Client: The target is 5-formyltetrahydrofolate cyclo-ligase from a Gammaproteobacteria bacterium.

Target sequence: MVQASRKALRSQRRGLSQTEQRRAAEAVAQSAKHLIASLNLRTLGAYWPNDGELSGLPILQEALVLGLTCTLPIISNQSLTFARIGPTTRFHPNRYEILEPIQDADSEVPLLQHDALFMPLVGFNETGARLGMGGGYYDRTLAHCLAEPKRPVLIGLAHGFQQCSFPTNPWDIPLDYVLTPEEIFQIKIE

Starting minibinder: MSLEDEVTRLLFALLEAAHQGDIERAREIYGEYSEEVREEAREIVETYEISEALERMLEELDR

Structure prediction before any mutation:
């Protein structure tokens, strides 16, 4: 496995054309559709893509059409909360210029009520470790899942070149799956 | 696919394009749907104030 830096991987991700990113997102959405059906996933969180991230939005578009419960994240202090979205949801950019749903009190979906989270990444390895942007938002959010037997299925969305070697921590929660345009990686927990 | 389903797909795709500033992609997407779908999408965006960027983009697409 090739070792790579966060900076190099981010640069490579940014170098993809909009057409390449769109085709990758569509291919990954087909794999996600298969996975959603086979695992009977009903409540799904995803993310608004930023900084060249592979978009999970086509997954949410199809999930909404199927009548599934879909959420997008909102920054809350140093972690994330998740708000239910629909066709009439209003959005505003946050301080990072990432769209967030504008929600009322009934829109929040607790993390542990999600069947799955589709997650961005900068890199991933064969053990399901993920390399993020370094802000720690997902890490802090997922910390509450470590002791829970019914945690969401964690699904990374990635380009094939993002499979690489990088330093990891033993307390990180590994991904359960990674979807690339070419294949579905099911991560074994030994 | 129902009218509601097509409108949902159109709105979400245009919202993404609007916030990326990708007017060429937005024109491509917009042109793939019927006038009935486009009209309903415009009504929803105006009524619910989905996004300021999307409102501006729709005005441009209708020119």
């Amino acid at each position: 496995m090739v070792q790579a830096s966060r900076k190099a991987l981010r640069s490579q991700r940014r170098g993809l054309s909009q057409t390449e990113q769109r085709r990758a997102a569509e291919a990954v959405a087909q794999s996600a559709k298969h996975l959603i059906a086979s695992l009977n996933l009903r409540t799904l969180g995803a993310y608004w893509p930023n900084d060249g991230e592979l978009s999970g939005l086509p997954i949410l578009q199809e999930a909404l059409v199927l009548g599934l419960t879909c959420t997008l994240p909102i920054i809350s202090n140093q972690s994330l909360t998740f708000a239910r979205i629909g066709p009439t949801t209003r959005f505003h950019p946050n301080r990072y210029e990432i769209l967030e749903p504008i929600q009322d009190a009934d829109s929040e979906v607790p993390l542990l009520q999600h069947d799955a989270l589709f997650m961005p990444l900068v890199g991933f390895n064969e053990t399901g470790a993920r390399l993020g942007m370094g802000g720690g938002y997902y890490d802090r959010t997922l910390a509450h899942c470590l002791a829970e037997p019914k945690r969401p299925v964690l699904i990374g969305l990635a380009h094939g070149f993002q499979q690489c070697s990088f330093p990891t921590n033993p307390w990180d929660i590994p991904l359960d799956y990674v979807l690339t345009p070419e294949e579905i990686f099911q991560i074994k927990i030994e | 696919m129902s009218l509601e389903d097509e409108v949902t797909r159109l709105l979400f795709a245009l919202l993404e394009a609007a916030h990326q500033g990708d007017i060429e992609r937005a024109r491509e997407i917009y042109g793939e749907y019927s006038e009935e779908v486009r009209e309903e999408a415009r009504e929803i965006v105006e009524t619910y104030e989905i996004s300021e960027a999307l409102e501006r983009m729709l005005e441009e697409l209708d020119r």

Consultant: All structures and binding outcomes here are predictions, not measurements.

Client: What do the binder swaps Thr8Ile and Arg25Tyr do together?

Consultant: They are predicted to boost binding, so this mutant becomes the parent. Ile8, in helix 1, keeps threonine's contacts with target Leu64 and Pro87 and adds Val65. Tyr25, in helix 2, still lies against target Arg22, but without a like charge. Either the extra hydrophobic contact or the reduced repulsion could be responsible.

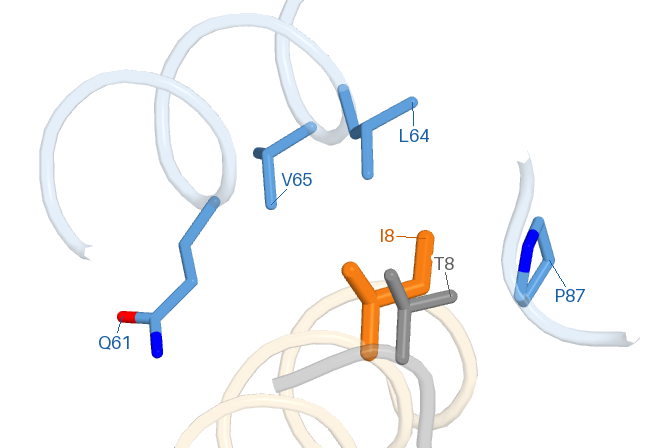
Thr8Ile near target Leu64, Val65 and Pro87, with the old side chain gray, the new one orange and target residues blue. In every panel, a dashed line is a polar contact in that particular model; the text goes by what most predictions agree on, which may be fewer bonds.

Client: What about Arg9Ile with His19Phe?

Consultant: That mutant ranks worse, and the parent stays. In the parent's helix 1, Arg9 forms a salt bridge with target Glu62 and touches Val65, while His19 meets target Leu99. The mutant has no reliable pose. Isoleucine cannot make that salt bridge, but Phe19 may also be at fault.

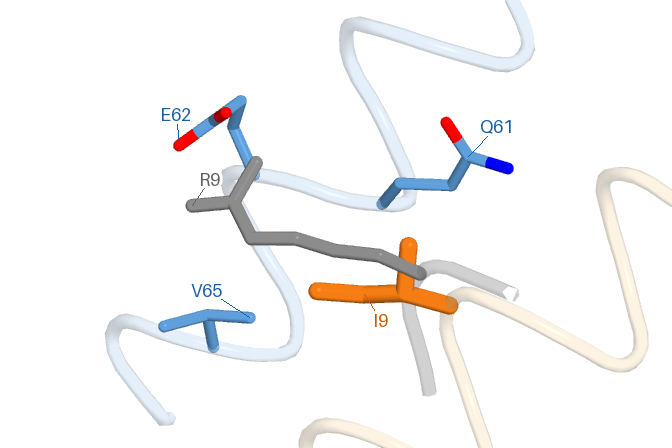
Arg9Ile beside target Gln61, Glu62 and Val65.

Client: And Tyr25Trp?

Consultant: It is predicted to be tolerated, without gain, so Tyr25 remains. Both rings rest against target Arg22, and the larger one apparently adds nothing useful.

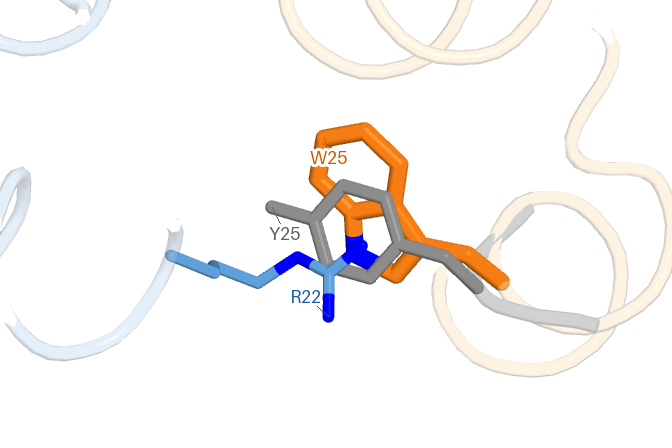
Tyr25Trp next to target Arg22.

Client: How does Leu15His fare?

Consultant: It is expected to reduce affinity sharply and is dropped. Leu15, in helix 1, nestles against target Trp48, Phe91 and Leu99. The mutant cannot be placed with confidence, but a polar histidine probably suits this hydrophobic patch poorly.

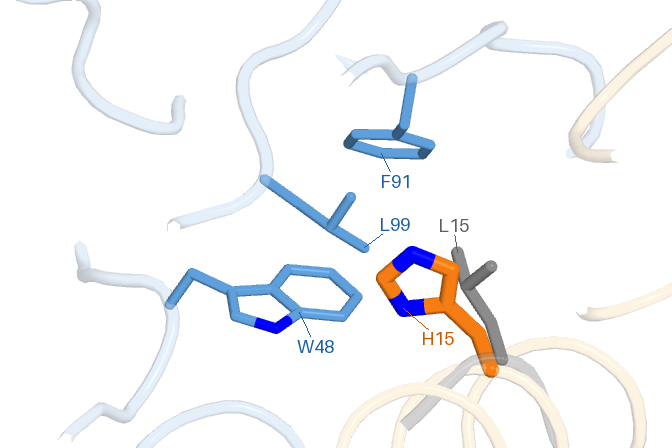
Leu15His, overlaid on the parent's pose, with target Trp48, Phe91 and Leu99.

Client: What happens with Glu4Arg?

Consultant: Predicted binding improves, giving a new parent. Glu4, early in helix 1, has no steady target contact, whereas arginine donates a hydrogen bond to the backbone of target Leu64. That bond may help, as may simply replacing a negative charge with a positive one.

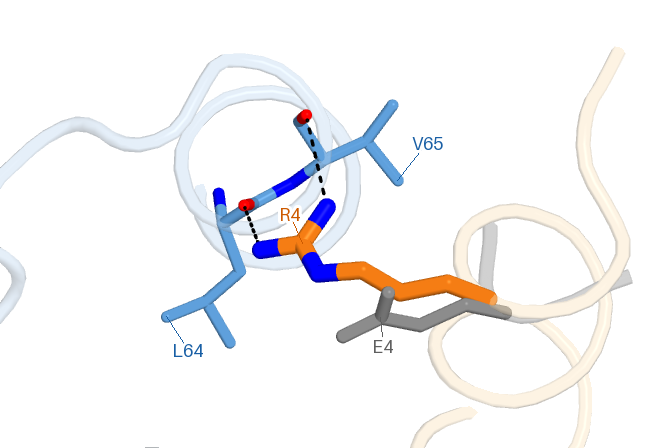
Glu4Arg near target Leu64 and Val65.

Client: And Phe12Met combined with Ile50Val?

Consultant: The pair is expected to enhance affinity, and both carry forward. Met12, in helix 1, keeps target Gln61 and Leu64 but gives up Ile85 and Gly86. Val50, in a loop, retains the backbone hydrogen bond to target Phe91 but leaves Thr88, which binder Ile44 now touches. Binder Glu49 gains packing against target Arg90, while binder Leu15 loses target Leu99. Smaller side chains may let the surfaces settle better, though neither swap can be credited alone.

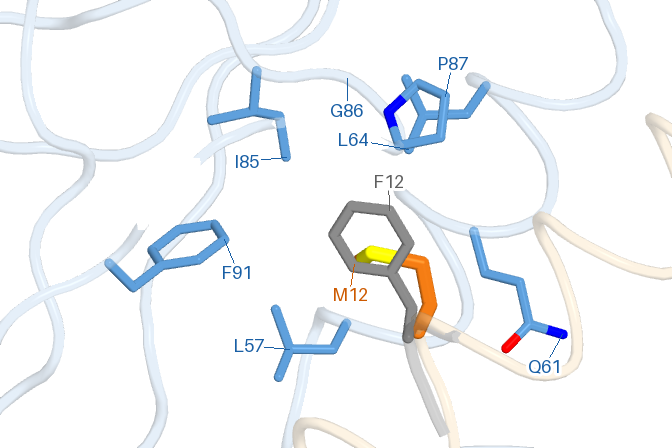
Phe12Met among target Gln61, Leu64, Ile85 and Gly86.

Client: What of Met12Gln with Asp22Leu?

Consultant: This mutant ranks far worse and is discarded. The parent's Met12 lies against target Gln61 and Leu64, and its loop residue Asp22 touches target Gln18 and pairs with target Arg22. No trustworthy pose emerges for the mutant. Making position 12 polar, removing the salt bridge, or both could explain the drop.

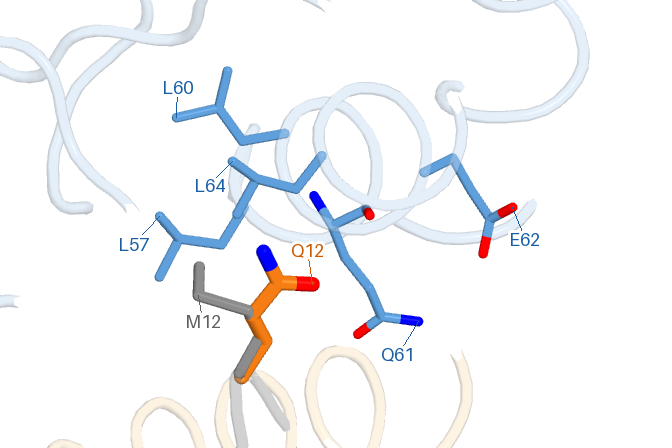
Met12Gln, superimposed on the parent's pose, near target Leu57, Gln61 and Leu64.

Client: How about Ile44His?

Consultant: It is predicted to be severely damaging, so Ile44 stays. In helix 3, isoleucine contacts target Thr88. Histidine instead touches target Pro87 and hydrogen-bonds to its backbone, while binder Glu49 stops packing against target Arg90. The new bond may not repay the cost of putting a polar ring here, though the contacts hardly explain so large a fall.

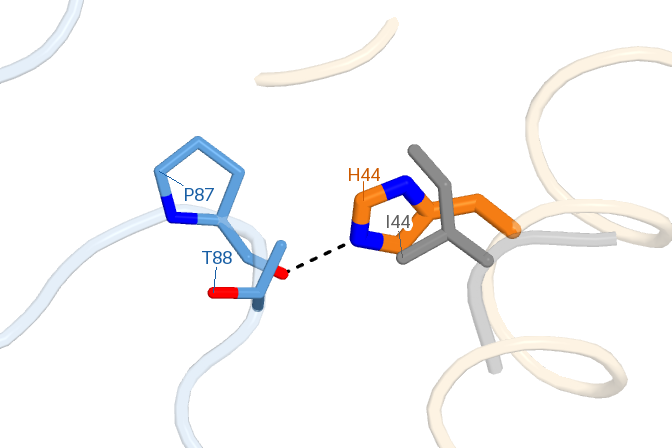
Ile44His beside target Pro87 and Thr88.

Client: What does Arg9Lys do?

Consultant: It is predicted to diminish binding, and arginine is retained. Lysine keeps the salt bridge to target Glu62 and the contacts with Gln61 and Val65, even adding a backbone hydrogen bond with Gln61. Binder Glu49 again loses its packing on target Arg90. The local contacts don't explain the decline, but charge alone seems insufficient; arginine's broad, flat tip may matter.

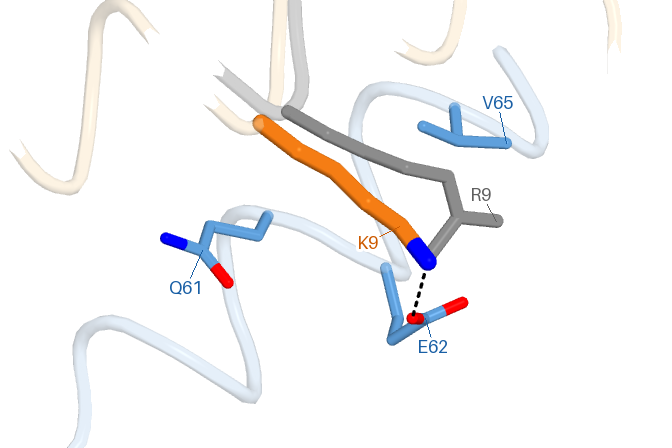
Arg9Lys with target Gln61, Glu62 and Val65.

Client: And Ser51Asp?

Consultant: This swap is predicted to be advantageous and joins the parent. Ser51, in the loop, has no lasting target contact. Aspartate lies against target Arg90 and hydrogen-bonds to the backbone of Phe91. A short acid beside a positive arginine plausibly helps, despite lost contacts at binder His19, Asp22 and Ile44.

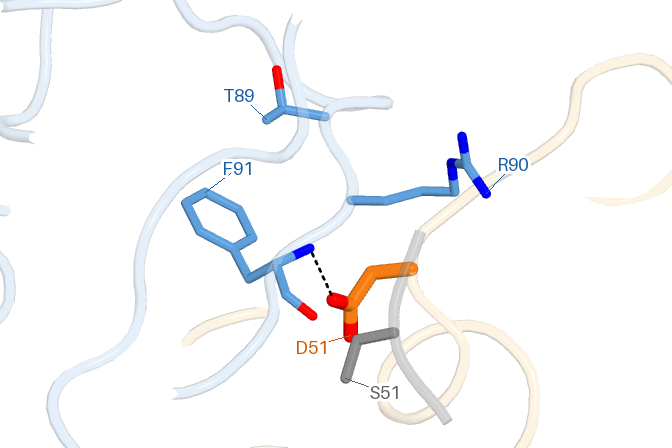
Ser51Asp alongside target Thr89, Arg90 and Phe91.

Client: How do Val50Ala and Asp51Glu do together?

Consultant: They are predicted to impair binding greatly, and neither is kept. Alanine touches target Thr88, as valine does in the current parent, and glutamate preserves aspartate's contacts with target Arg90 and Phe91. However, binder Glu49 loses its packing and salt bridge with target Arg90. A smaller residue at 50 or a longer one at 51 may unsettle the loop.

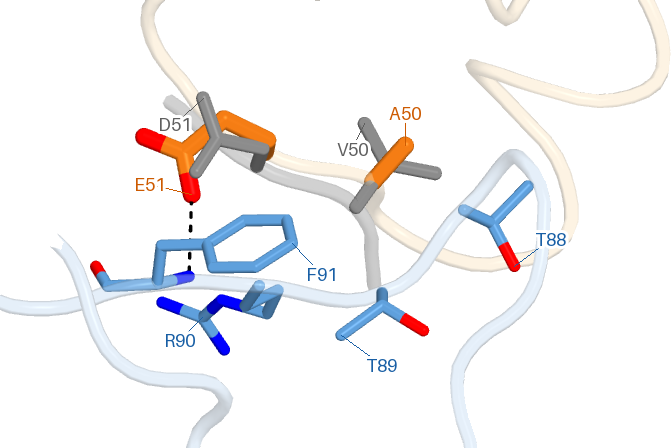
Val50Ala and Asp51Glu near target Thr88, Arg90 and Phe91.

Client: What about Glu49Gly?

Consultant: Predicted binding is essentially unchanged, so the parent stands. Glycine only grazes target Arg90, giving up glutamate's packing and salt bridge. Target Phe91's backbone now bonds to binder Val50 instead of Asp51. The salt bridge thus looks dispensable, and its loss alone is unlikely to explain the previous mutant.

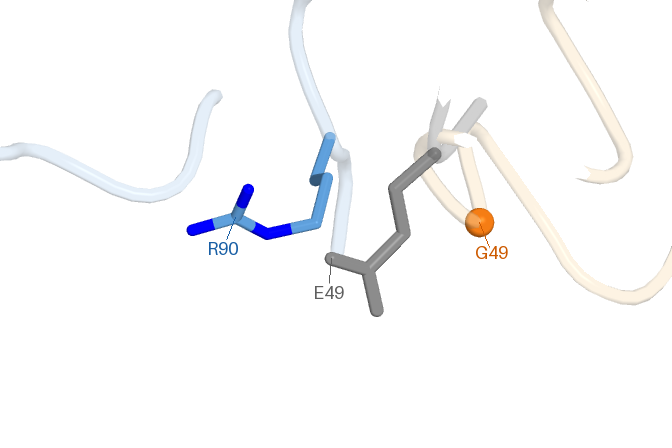
Glu49Gly next to target Arg90.

Client: And Arg4Lys with Glu16Ile?

Consultant: The mutant ranks about level and is not adopted. Lys4 loses arginine's hydrogen bond, made in this parent to the backbone of target Val65. Ile16, in helix 1, still touches target Leu57 but cannot hydrogen-bond to Ser55. Neither bond seems essential, although the swaps could offset each other.

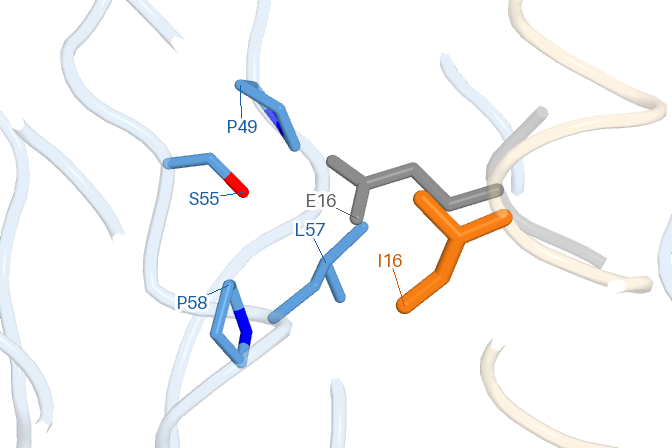
Glu16Ile near target Ser55, Leu57 and Pro58.

Client: What comes of Leu61Phe?

Consultant: It is predicted to be neutral, and leucine stays. Neither side chain at this position in helix 4 makes steady contact with the target, and small contact shifts elsewhere bring no net benefit.

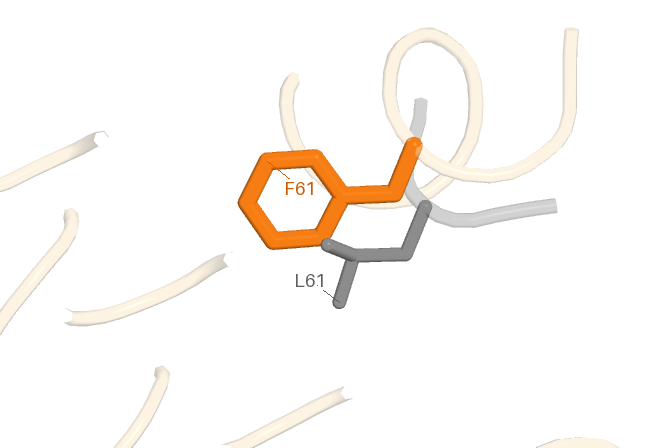
Leu61Phe, with no target residue close enough to be drawn.

Client: And Tyr48Gln?

Consultant: It ranks better and is carried forward. The loop's Tyr48 rests against target Thr88, whereas glutamine scarcely reaches it, and binder Glu49 loses its packing against target Arg90. These lost contacts don't account for the gain.

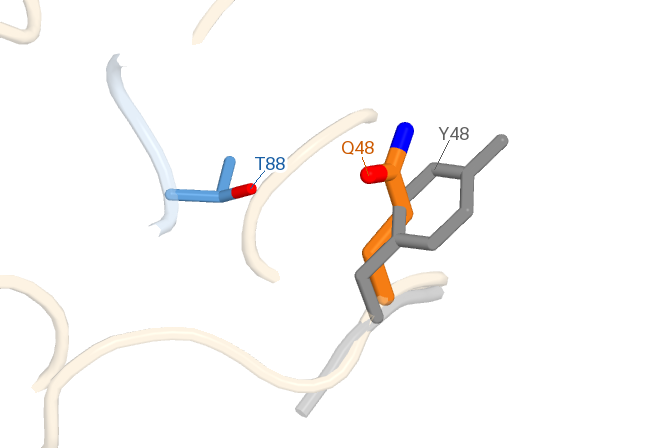
Tyr48Gln beside target Thr88.

Client: Which design is best overall?

Consultant: That last mutant, which ranks far better than the start and has a confidently predicted interface. It carries Glu4Arg, Thr8Ile, Phe12Met, Arg25Tyr, Tyr48Gln, Ile50Val and Ser51Asp.

Final sequence: MSLRDEVIRLLMALLEAAHQGDIEYAREIYGEYSEEVREEAREIVETQEVDEALERMLEELDR

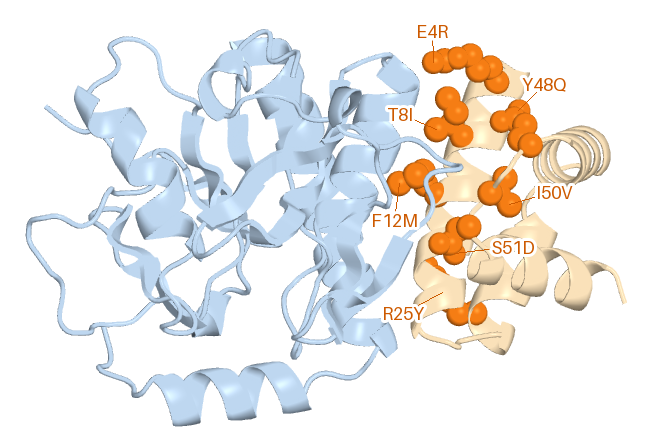
The final complex, with the target pale blue, the binder pale orange and side chains that differ from the start as orange spheres.

Client: What does this target want from a binder?

Consultant: The predictions favor a hydrophobic face on helix 1: Leu15 against target Trp48 and Phe91, with Ile8 and Met12 around target Leu64, though those two arrive only in paired swaps. They prefer arginine to lysine at binder position 9, opposite target Glu62, and arginine to glutamate at position 4. Near target Arg22, the favored designs have an acid at binder position 22 and an aromatic ring at 25. In the loop, they have Gln48, Val50 against target Thr88, and a short acid, Asp51, by target Arg90 and Phe91. Binder positions 49 and 61 look permissive.

The predictions argue against histidine at 15 or 44, and against the pairs Arg9Ile with His19Phe, Met12Gln with Asp22Leu, and Val50Ala with Asp51Glu. Here, an extra hydrogen bond alone does not ensure better predicted binding.